The target was the stress-response A/B barrel domain-containing protein from Trypanosoma.

Target sequence: MSAKMCHVVMFALDATKFAANLPGSELQRHLKLLRETVPGLLEINMGPTGTDLFPGYVDCSGGFTHCLVSKHTDVKALQEYVAHPNHVTFAELLKASYSKPPIRVDFELKE

Starting nanobody, numbered sequentially along its chain: EVQLVESGGGLVQPGGSLRLSCAASGFTFYGYYTSWVRQAPGKGLEWIGEIWPLGRTDYNPSLKSLVTISRDNSKNTLYLQMNSLRAEDTATYYCTAGGGGGGGYGLEFDYWGQGTTVTVSS

In silico complex, binder last:
């Protein structure tokens, strides 16, 4: 029985390209579409890295501007997510917006 | 088991053309960014270009006029068309694949083929 998987990506997105490729509510529209259509996708969220969340907060984002976190029912579900047509469309818009390569980490979730 | 298998290499005369193929298996080809890389004898790896799942291509500017990359998602196959070949194009040619939002930049790829050798000689 395969463990649940957590998928984490730190993006460095060029602000001009990102605004052109995913204007307005397009980011949230894509995330909603993924939640609705991708089998085994338990959660997916993406947002800008925090810079001033409370007094004394230090920005440790390392030049990355956005983070995506998703959870999948197992490794097979993660692999299916990678190749899902709605993810492929979304991923190409993100890749077209990169200022430098992203960092990706995948790990098993214990329950 | 993941495999990338190049074919179509061989001996070609200067000025000639050649099409290389890369057959992919063991993973869902559609979701991967695929590319060609070459290594001339005694030289380092040289990125030729990439093709994205939905057809966008990006090329090494120094090679752009000489090569065309295409892919057929229904056949899980990547292609490299080379024209006006010169002696300096003699190299081992590799196909590569990188998944998701990671990989695909530079020479860091999830999967590599074993390579096919192209020799340009009269």
């Amino acid at each position: 029985m395969s463990a649940k998987m957590c998928h984490v990506v730190m993006f460095a997105l060029d602000a001009t390209k990102f605004a052109a490729n995913l204007p307005g509510s397009e980011l949230q529209r894509h995330l909603k579409l993924l939640r609705e259509t991708v089998p085994g996708l338990l959660e997916i969220n993406m947002g800008p890295t925090g810079t001033d969340l409370f007094p004394g907060y230090v920005d440790c984002s390392g030049g990355f501007t956005h983070c995506l976190v998703s959870k999948h029912t197992d490794v097979k579900a993660l692999q299916e997510y990678v190749a899902h047509p709605n993810h492929v469309t979304f991923a190409e818009l993100l890749k077209a917006s990169y200022s430098k390569p992203p960092i990706r980490v995948d790990f098993e979730l214990k329950e | 088991e993941v495999q990338l298998v190049e074919s179509g290499g061989g001996l070609v005369q200067p000025g000639g053309s050649l099409r290389l193929s890369c057959a992919a298996s063991g993973f869902t080809f559609y979701g991967y960014y695929t590319s060609w890389v070459r290594q001339a004898p005694g030289k380092g790896l040289e990125w030729i270009g990439e093709i994205w799942p939905l057809g966008r291509t990006d090329y090494n500017p120094s090679l752009k006029s000489l090569v065309t990359i295409s892919r057929d998602n229904s056949k899980n196959t990547l292609y490299l068309q080379m024209n006006s070949l010169r002696a300096e194009d003699t190299a081992t040619y590799y196909c590569t694949a990188g998944g998701g939002g990671g990989g695909g930049y530079g020479l860091e790829f999830d999967y590599w083929g074993q390579g096919t050798t192209v020799t340009v000689s009269s």

All structures and binding effects described here were computed, and confirming them would take experiments.

## Mutant 1: Glu50Met and Leu54Ile

Two changes in the nanobody's CDR2, Glu50Met and Leu54Ile, gave a large predicted loss against the starting design. Glu50 had lain just within reach of the target's Lys95, while Leu54 had rested against target Val88 and Glu92. The mutant could not be placed reliably on the target, so its contacts offered no explanation.

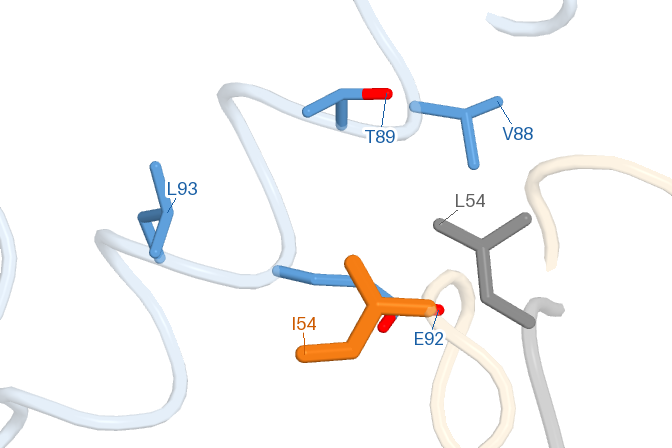
Leu54Ile is overlaid on the earlier pose, with the old side chain gray, the new one orange and target Val88, Thr89, Glu92 and Leu93 blue. These views use one predicted model apiece and draw its polar contacts as dashes; the discussion ignores those that don't recur across predictions.

## Mutant 2: Tyr33Phe

With Tyr33Phe in CDR1, the nanobody was predicted to bind far better. The ring kept its contacts with target Glu92 and Lys95 and added Ala91, while binder Pro53 gained contact with Glu92. Removing the hydroxyl probably let the ring settle against the nonpolar parts of this helix. The mutant became the current lead.

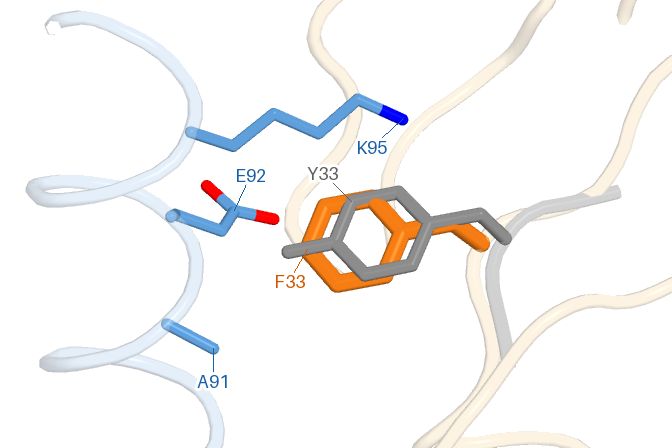
Tyr33Phe is shown beside target Ala91, Glu92 and Lys95.

## Mutant 3: Tyr32Phe and Gly101Leu

Pairing Tyr32Phe in CDR1 with Gly101Leu in CDR3 had a negative predicted effect. Tyr32 had leaned on target Val82, which Phe32 only grazed. Gly101 had no consistent contact in the current lead, whereas leucine reached target Phe11, Ala91 and Leu94 and formed a backbone hydrogen bond to Arg104. Added contacts thus did not ensure improvement, although either change could have been responsible.

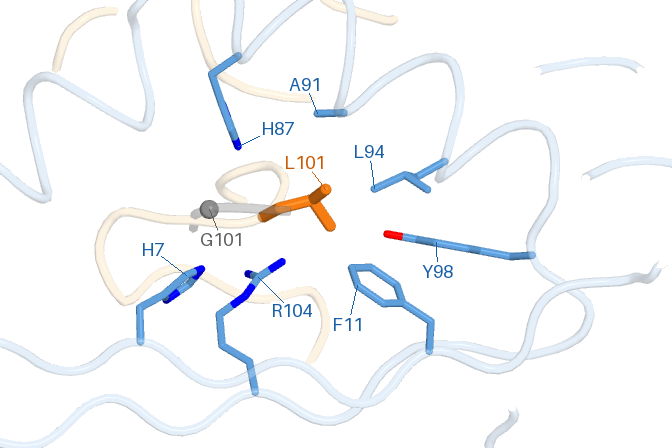
Gly101Leu appears among target residues including Phe11, Ala91, Leu94 and Arg104.

## Mutant 4: Glu50Asn

The CDR2 mutant Glu50Asn was far inferior by the score. In the current lead, Glu50 formed a salt bridge with target Lys95. Asparagine, shorter and uncharged, could not reproduce that pairing. This was the likely cause, though the mutant yielded no dependable model of the complex.

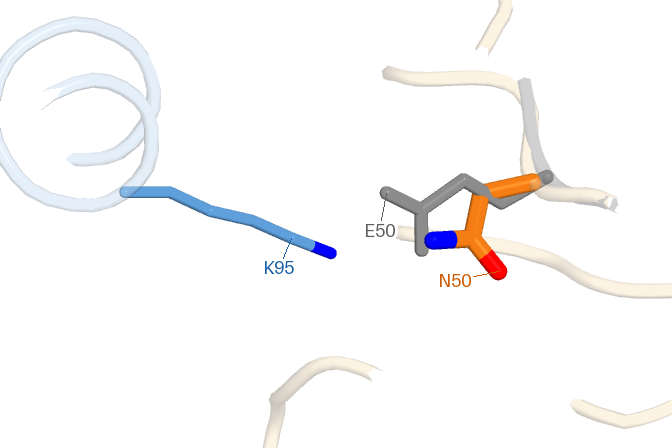
Glu50Asn is overlaid on the earlier pose beside target Lys95.

## Mutant 5: Gly98Asp and Gly100Leu

A predicted gain followed from Gly98Asp and Gly100Leu in CDR3. Gly100 had only brushed target Val82 and His87, but leucine lay against Val9, Pro102 and Arg104 and made a backbone hydrogen bond to target Tyr98. Binder Gly101 also gained a backbone hydrogen bond to target Lys95, and binder Tyr105 reached target Lys100.

Binder position 98 made no lasting contact before or after. The leucine's hydrophobic packing was therefore the more visible explanation, but neither change was tested alone. Both were carried forward.

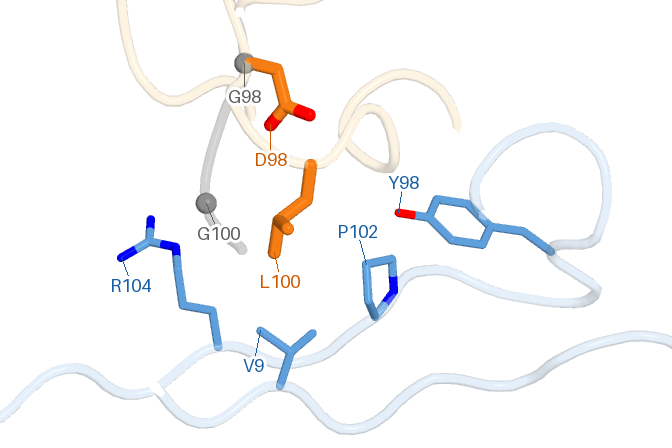
Gly100Leu and Gly98Asp are shown with target Val9, Tyr98, Pro102 and Arg104, with the old binder overlaid on the new pose.

## Mutant 6: Gly102Met

The CDR3 mutant Gly102Met was predicted to bind worse than the current lead. Glycine had skimmed Tyr98, Pro101 and Pro102 in a target loop, and methionine packed only against Pro102. That contact may have been too little to repay the loss of glycine's small size and backbone freedom.

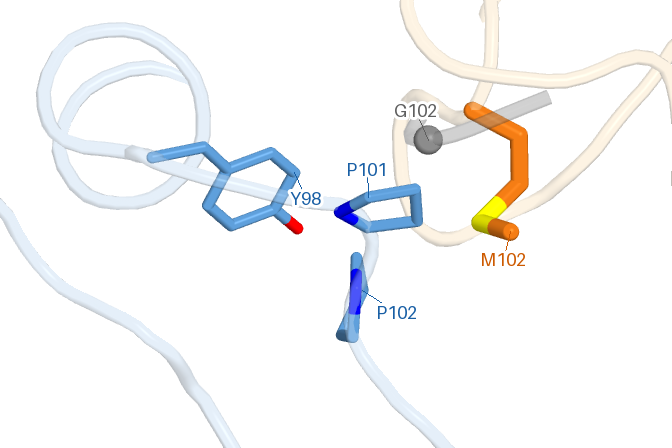
Gly102Met is drawn beside target Tyr98, Pro101 and Pro102.

## Mutant 7: Trp52Tyr and Leu107Gly

For Trp52Tyr in CDR2 with Leu107Gly in CDR3, the predicted effect was strongly negative. Trp52 had spanned target Glu92, Lys95 and Ala96, and the smaller tyrosine missed Ala96. Leu107 had lacked a regular partner, and Gly107 scarcely met target Pro101. Elsewhere, binder Tyr105 gained target Tyr98, while binder Tyr32 lost Val82. Reduced aromatic surface may have mattered, as may a more flexible CDR3.

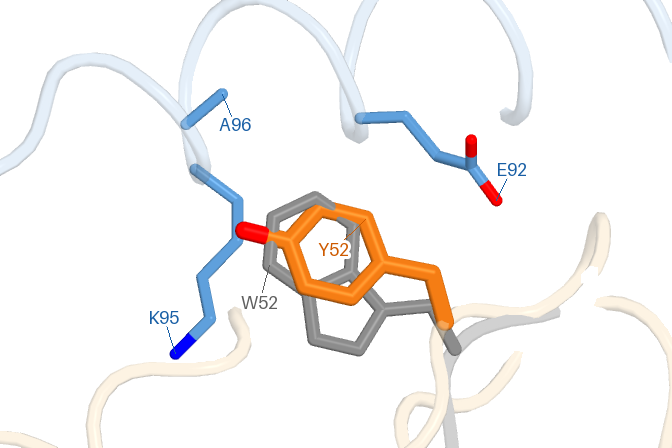
Trp52Tyr is shown against target Glu92, Lys95 and Ala96.

## Mutant 8: Pro53Arg

Pro53Arg in CDR2 produced a large predicted loss. Proline had sat against target Val88 and Glu92. Arginine kept both, added Ala91, and formed hydrogen bonds with His87, Glu92 and the backbone of Val82. However, binder Thr28 lost target Ala83, and binder Tyr105 lost target Lys100. The compact, rigid proline probably supported a loop shape that suited the wider interface.

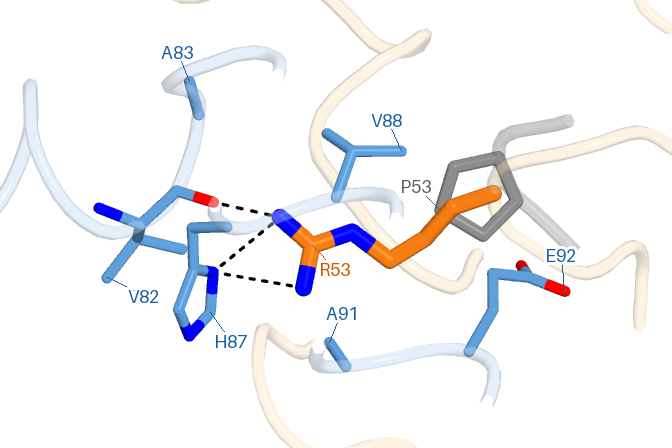
Pro53Arg appears with target residues including Val82, His87, Val88 and Glu92.

## Mutant 9: Phe33Tyr and Gly99Ile

Combining Phe33Tyr in CDR1 with Gly99Ile in CDR3 left predicted binding about the same. The restored tyrosine gave up target Ala91 but hydrogen-bonded to the backbone of Glu92. Ile99 met target Val82 and Arg104, where glycine had made no stable contact. Given the result of mutant 2, the isoleucine may have offset a cost of the tyrosine. Neither change was kept.

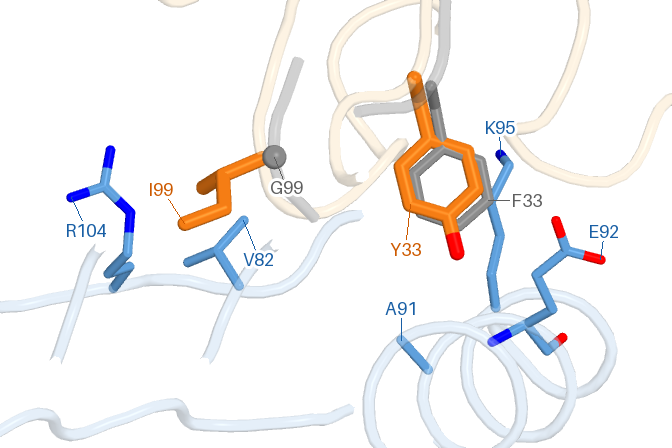
Phe33Tyr and Gly99Ile are drawn with target Val82, Ala91, Glu92, Lys95 and Arg104.

## Mutant 10: Phe33Trp and Glu50Asp

The mutant carrying Phe33Trp in CDR1 and Glu50Asp in CDR2 was predicted to bind far worse. Tryptophan touched the same target residues as phenylalanine, but Asp50 did not retain the salt bridge to target Lys95, and binder Tyr105 lost target Lys100. Aspartate kept the charge on a shorter side chain, suggesting that reach mattered at position 50, although the bulkier ring could also have contributed.

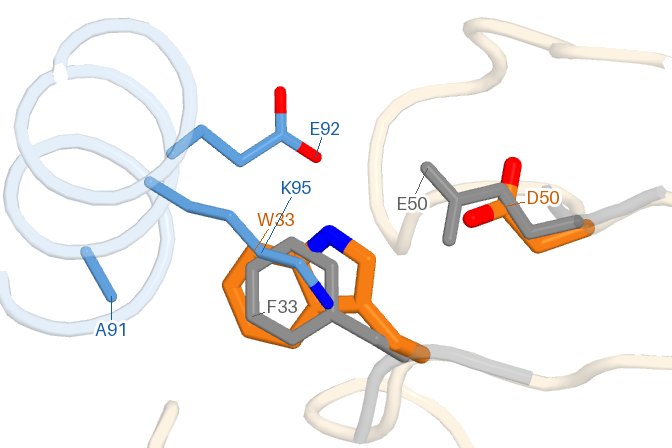
Phe33Trp and Glu50Asp are shown near target Ala91, Glu92 and Lys95.

## Mutant 11: Gly31Tyr and Gly102Phe

Gly31Tyr in CDR1 and Gly102Phe in CDR3 together made the design far inferior by the score. Both glycines had touched the target only lightly. Tyr31 now packed against target Pro85 and Val88, and Phe102 against Val9, Tyr98, Pro102 and Arg104, while binder Leu100 added His7 and Val82. Yet binder Thr28, Tyr30 and Tyr32 lost their respective contacts with Ala83, Val88 and Val82, so the new bulk may have displaced CDR1.

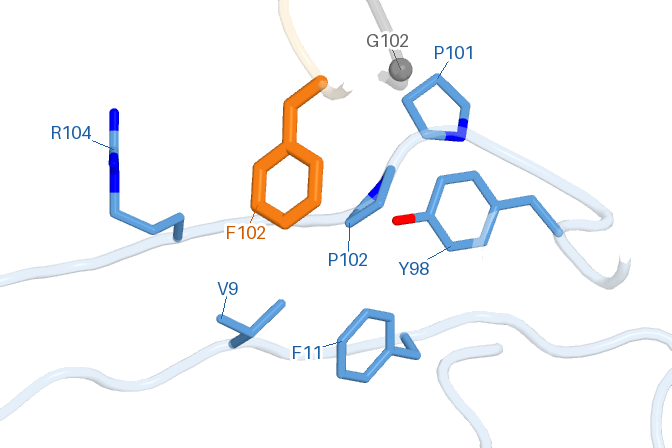
Gly102Phe appears among target residues including Val9, Tyr98, Pro102 and Arg104.

## Mutant 12: Trp52Tyr and Pro53Lys

A large predicted loss accompanied Trp52Tyr and Pro53Lys in CDR2. Both new residues kept their predecessors' partners, this time including target Ala96, and Lys53 added a backbone hydrogen bond to Glu92. Farther away, binder Tyr32 lost Val82, binder Phe33 lost Ala91, and binder Asp110 lost its salt bridge with target Arg104. As in mutant 8, altering this part of CDR2 appeared to disturb the other loops.

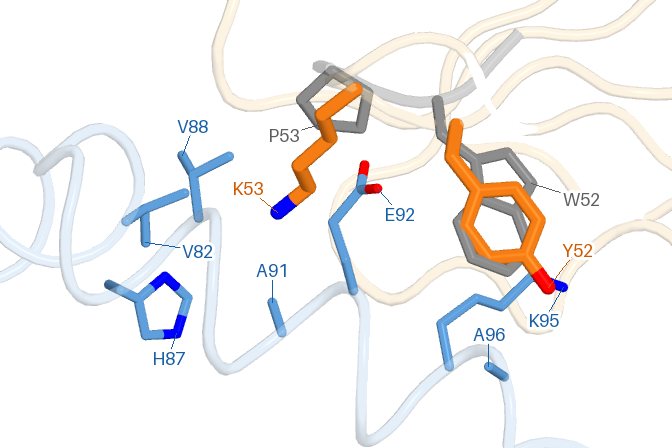
Trp52Tyr and Pro53Lys are drawn with target residues including Val88, Glu92, Lys95 and Ala96.

## Mutant 13: Gly101Tyr

The predicted effect of Gly101Tyr in CDR3 was negative. In place of glycine's backbone hydrogen bond to target Lys95, tyrosine contacted Val9, Phe11, His87 and Ala91 and hydrogen-bonded to His87. The nanobody shifted, and its Leu100 gained target Val82 but lost Val9, Pro102 and the hydrogen bond to Tyr98. A side chain here seemed to compete with the neighboring leucine for space.

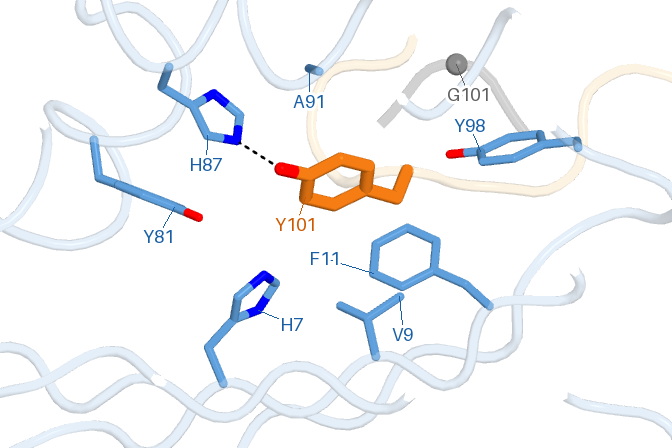
Gly101Tyr is shown with target Val9, Phe11, His87 and Ala91, with the old binder overlaid on the new pose.

## Mutant 14: Tyr30Ser and Tyr105Phe

With Tyr30Ser in CDR1 and Tyr105Phe in CDR3, the mutant was superior by the score. Tyr30 had packed against target Ala83 and Val88, which serine merely brushed. Phe105 kept target Lys100 and Pro101 and added Tyr98 and Ser99. A ring without the hydroxyl may have fitted this target loop more closely, though the serine's share could not be separated. Both changes entered the current lead.

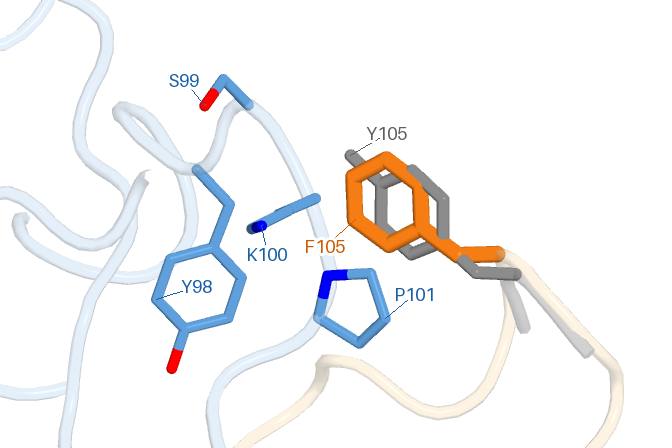
Tyr105Phe is drawn against target Tyr98, Ser99, Lys100 and Pro101.

## Mutant 15: Ser30Thr and Asp110Glu

Ser30Thr in CDR1 and Asp110Glu in CDR3 had an essentially neutral predicted effect. Threonine, like serine, only grazed target Ala83 and Val88, and glutamate preserved the salt bridge to target Arg104. This bridge apparently tolerated either length of acidic side chain. The current lead was retained.

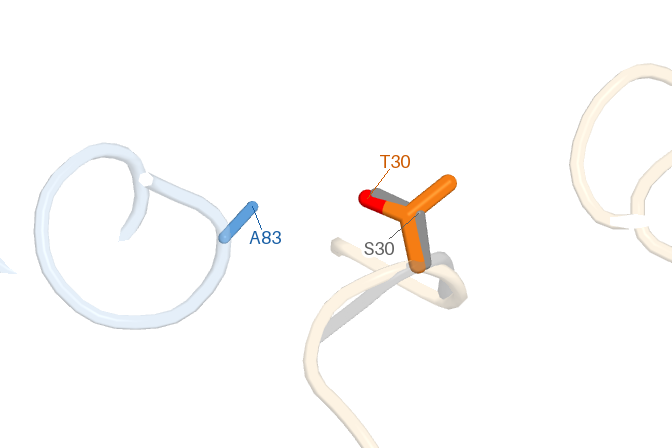
Ser30Thr appears beside target Ala83.

## Mutant 16: Phe105Trp

The CDR3 mutant Phe105Trp was predicted to bind about as well as the current lead. Tryptophan covered the same target stretch, Tyr98 through Pro101, suggesting that the site had room for a larger ring but offered it nothing further. The change was not adopted.

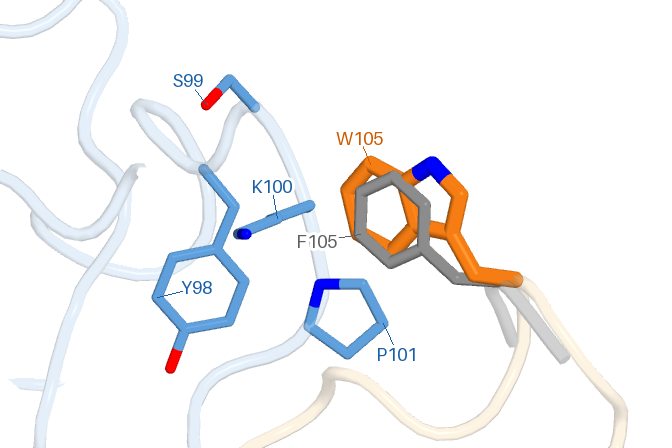
Phe105Trp is shown with target Tyr98, Ser99, Lys100 and Pro101.

## The final design

Mutant 14 was the best design overall and was predicted to bind far better than the start, with a confidently modelled interface. It carried Tyr30Ser, Tyr33Phe, Gly98Asp, Gly100Leu and Tyr105Phe.

Final sequence: EVQLVESGGGLVQPGGSLRLSCAASGFTFSGYFTSWVRQAPGKGLEWIGEIWPLGRTDYNPSLKSLVTISRDNSKNTLYLQMNSLRAEDTATYYCTADGLGGGGFGLEFDYWGQGTTVTVSS

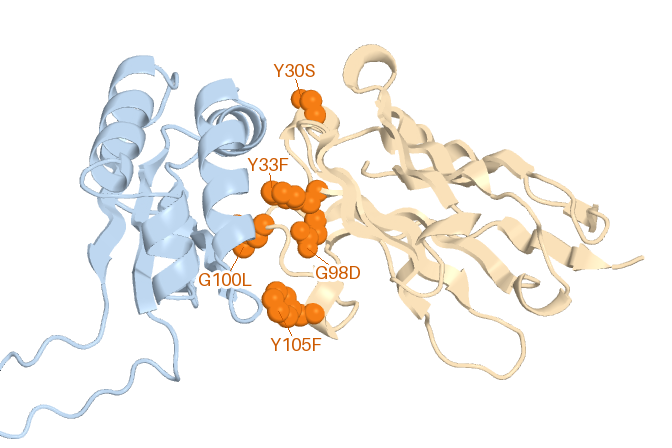
The final complex is shown with the target pale blue, the binder pale orange and the side chains that differ from the start as orange spheres.

Along the target's helical surface from Val88 to Ala96, the predictions favored a binder with phenylalanine at 33, proline at 53 and a glutamate at 50 to pair with Lys95. Binder Trp52 and Leu54 completed this hydrophobic patch, though their replacements were tested only alongside other changes. Binder Thr28 and Tyr32 extended the interface to target Gln79, Val82 and Ala83, while a small polar residue sufficed at position 30.

In CDR3, the predictions favored designs with leucine at 100 against target Val9, Pro102 and Arg104, and phenylalanine or tryptophan at 105 along the target loop. Either acidic residue served at 110, opposite Arg104. They disfavored bulky replacements for binder Gly101 and Gly102, and mutants with long basic side chains at 53 or shorter or uncharged ones at 50. Larger side chains often made new contacts, but where established contacts elsewhere gave way, the result was a predicted loss.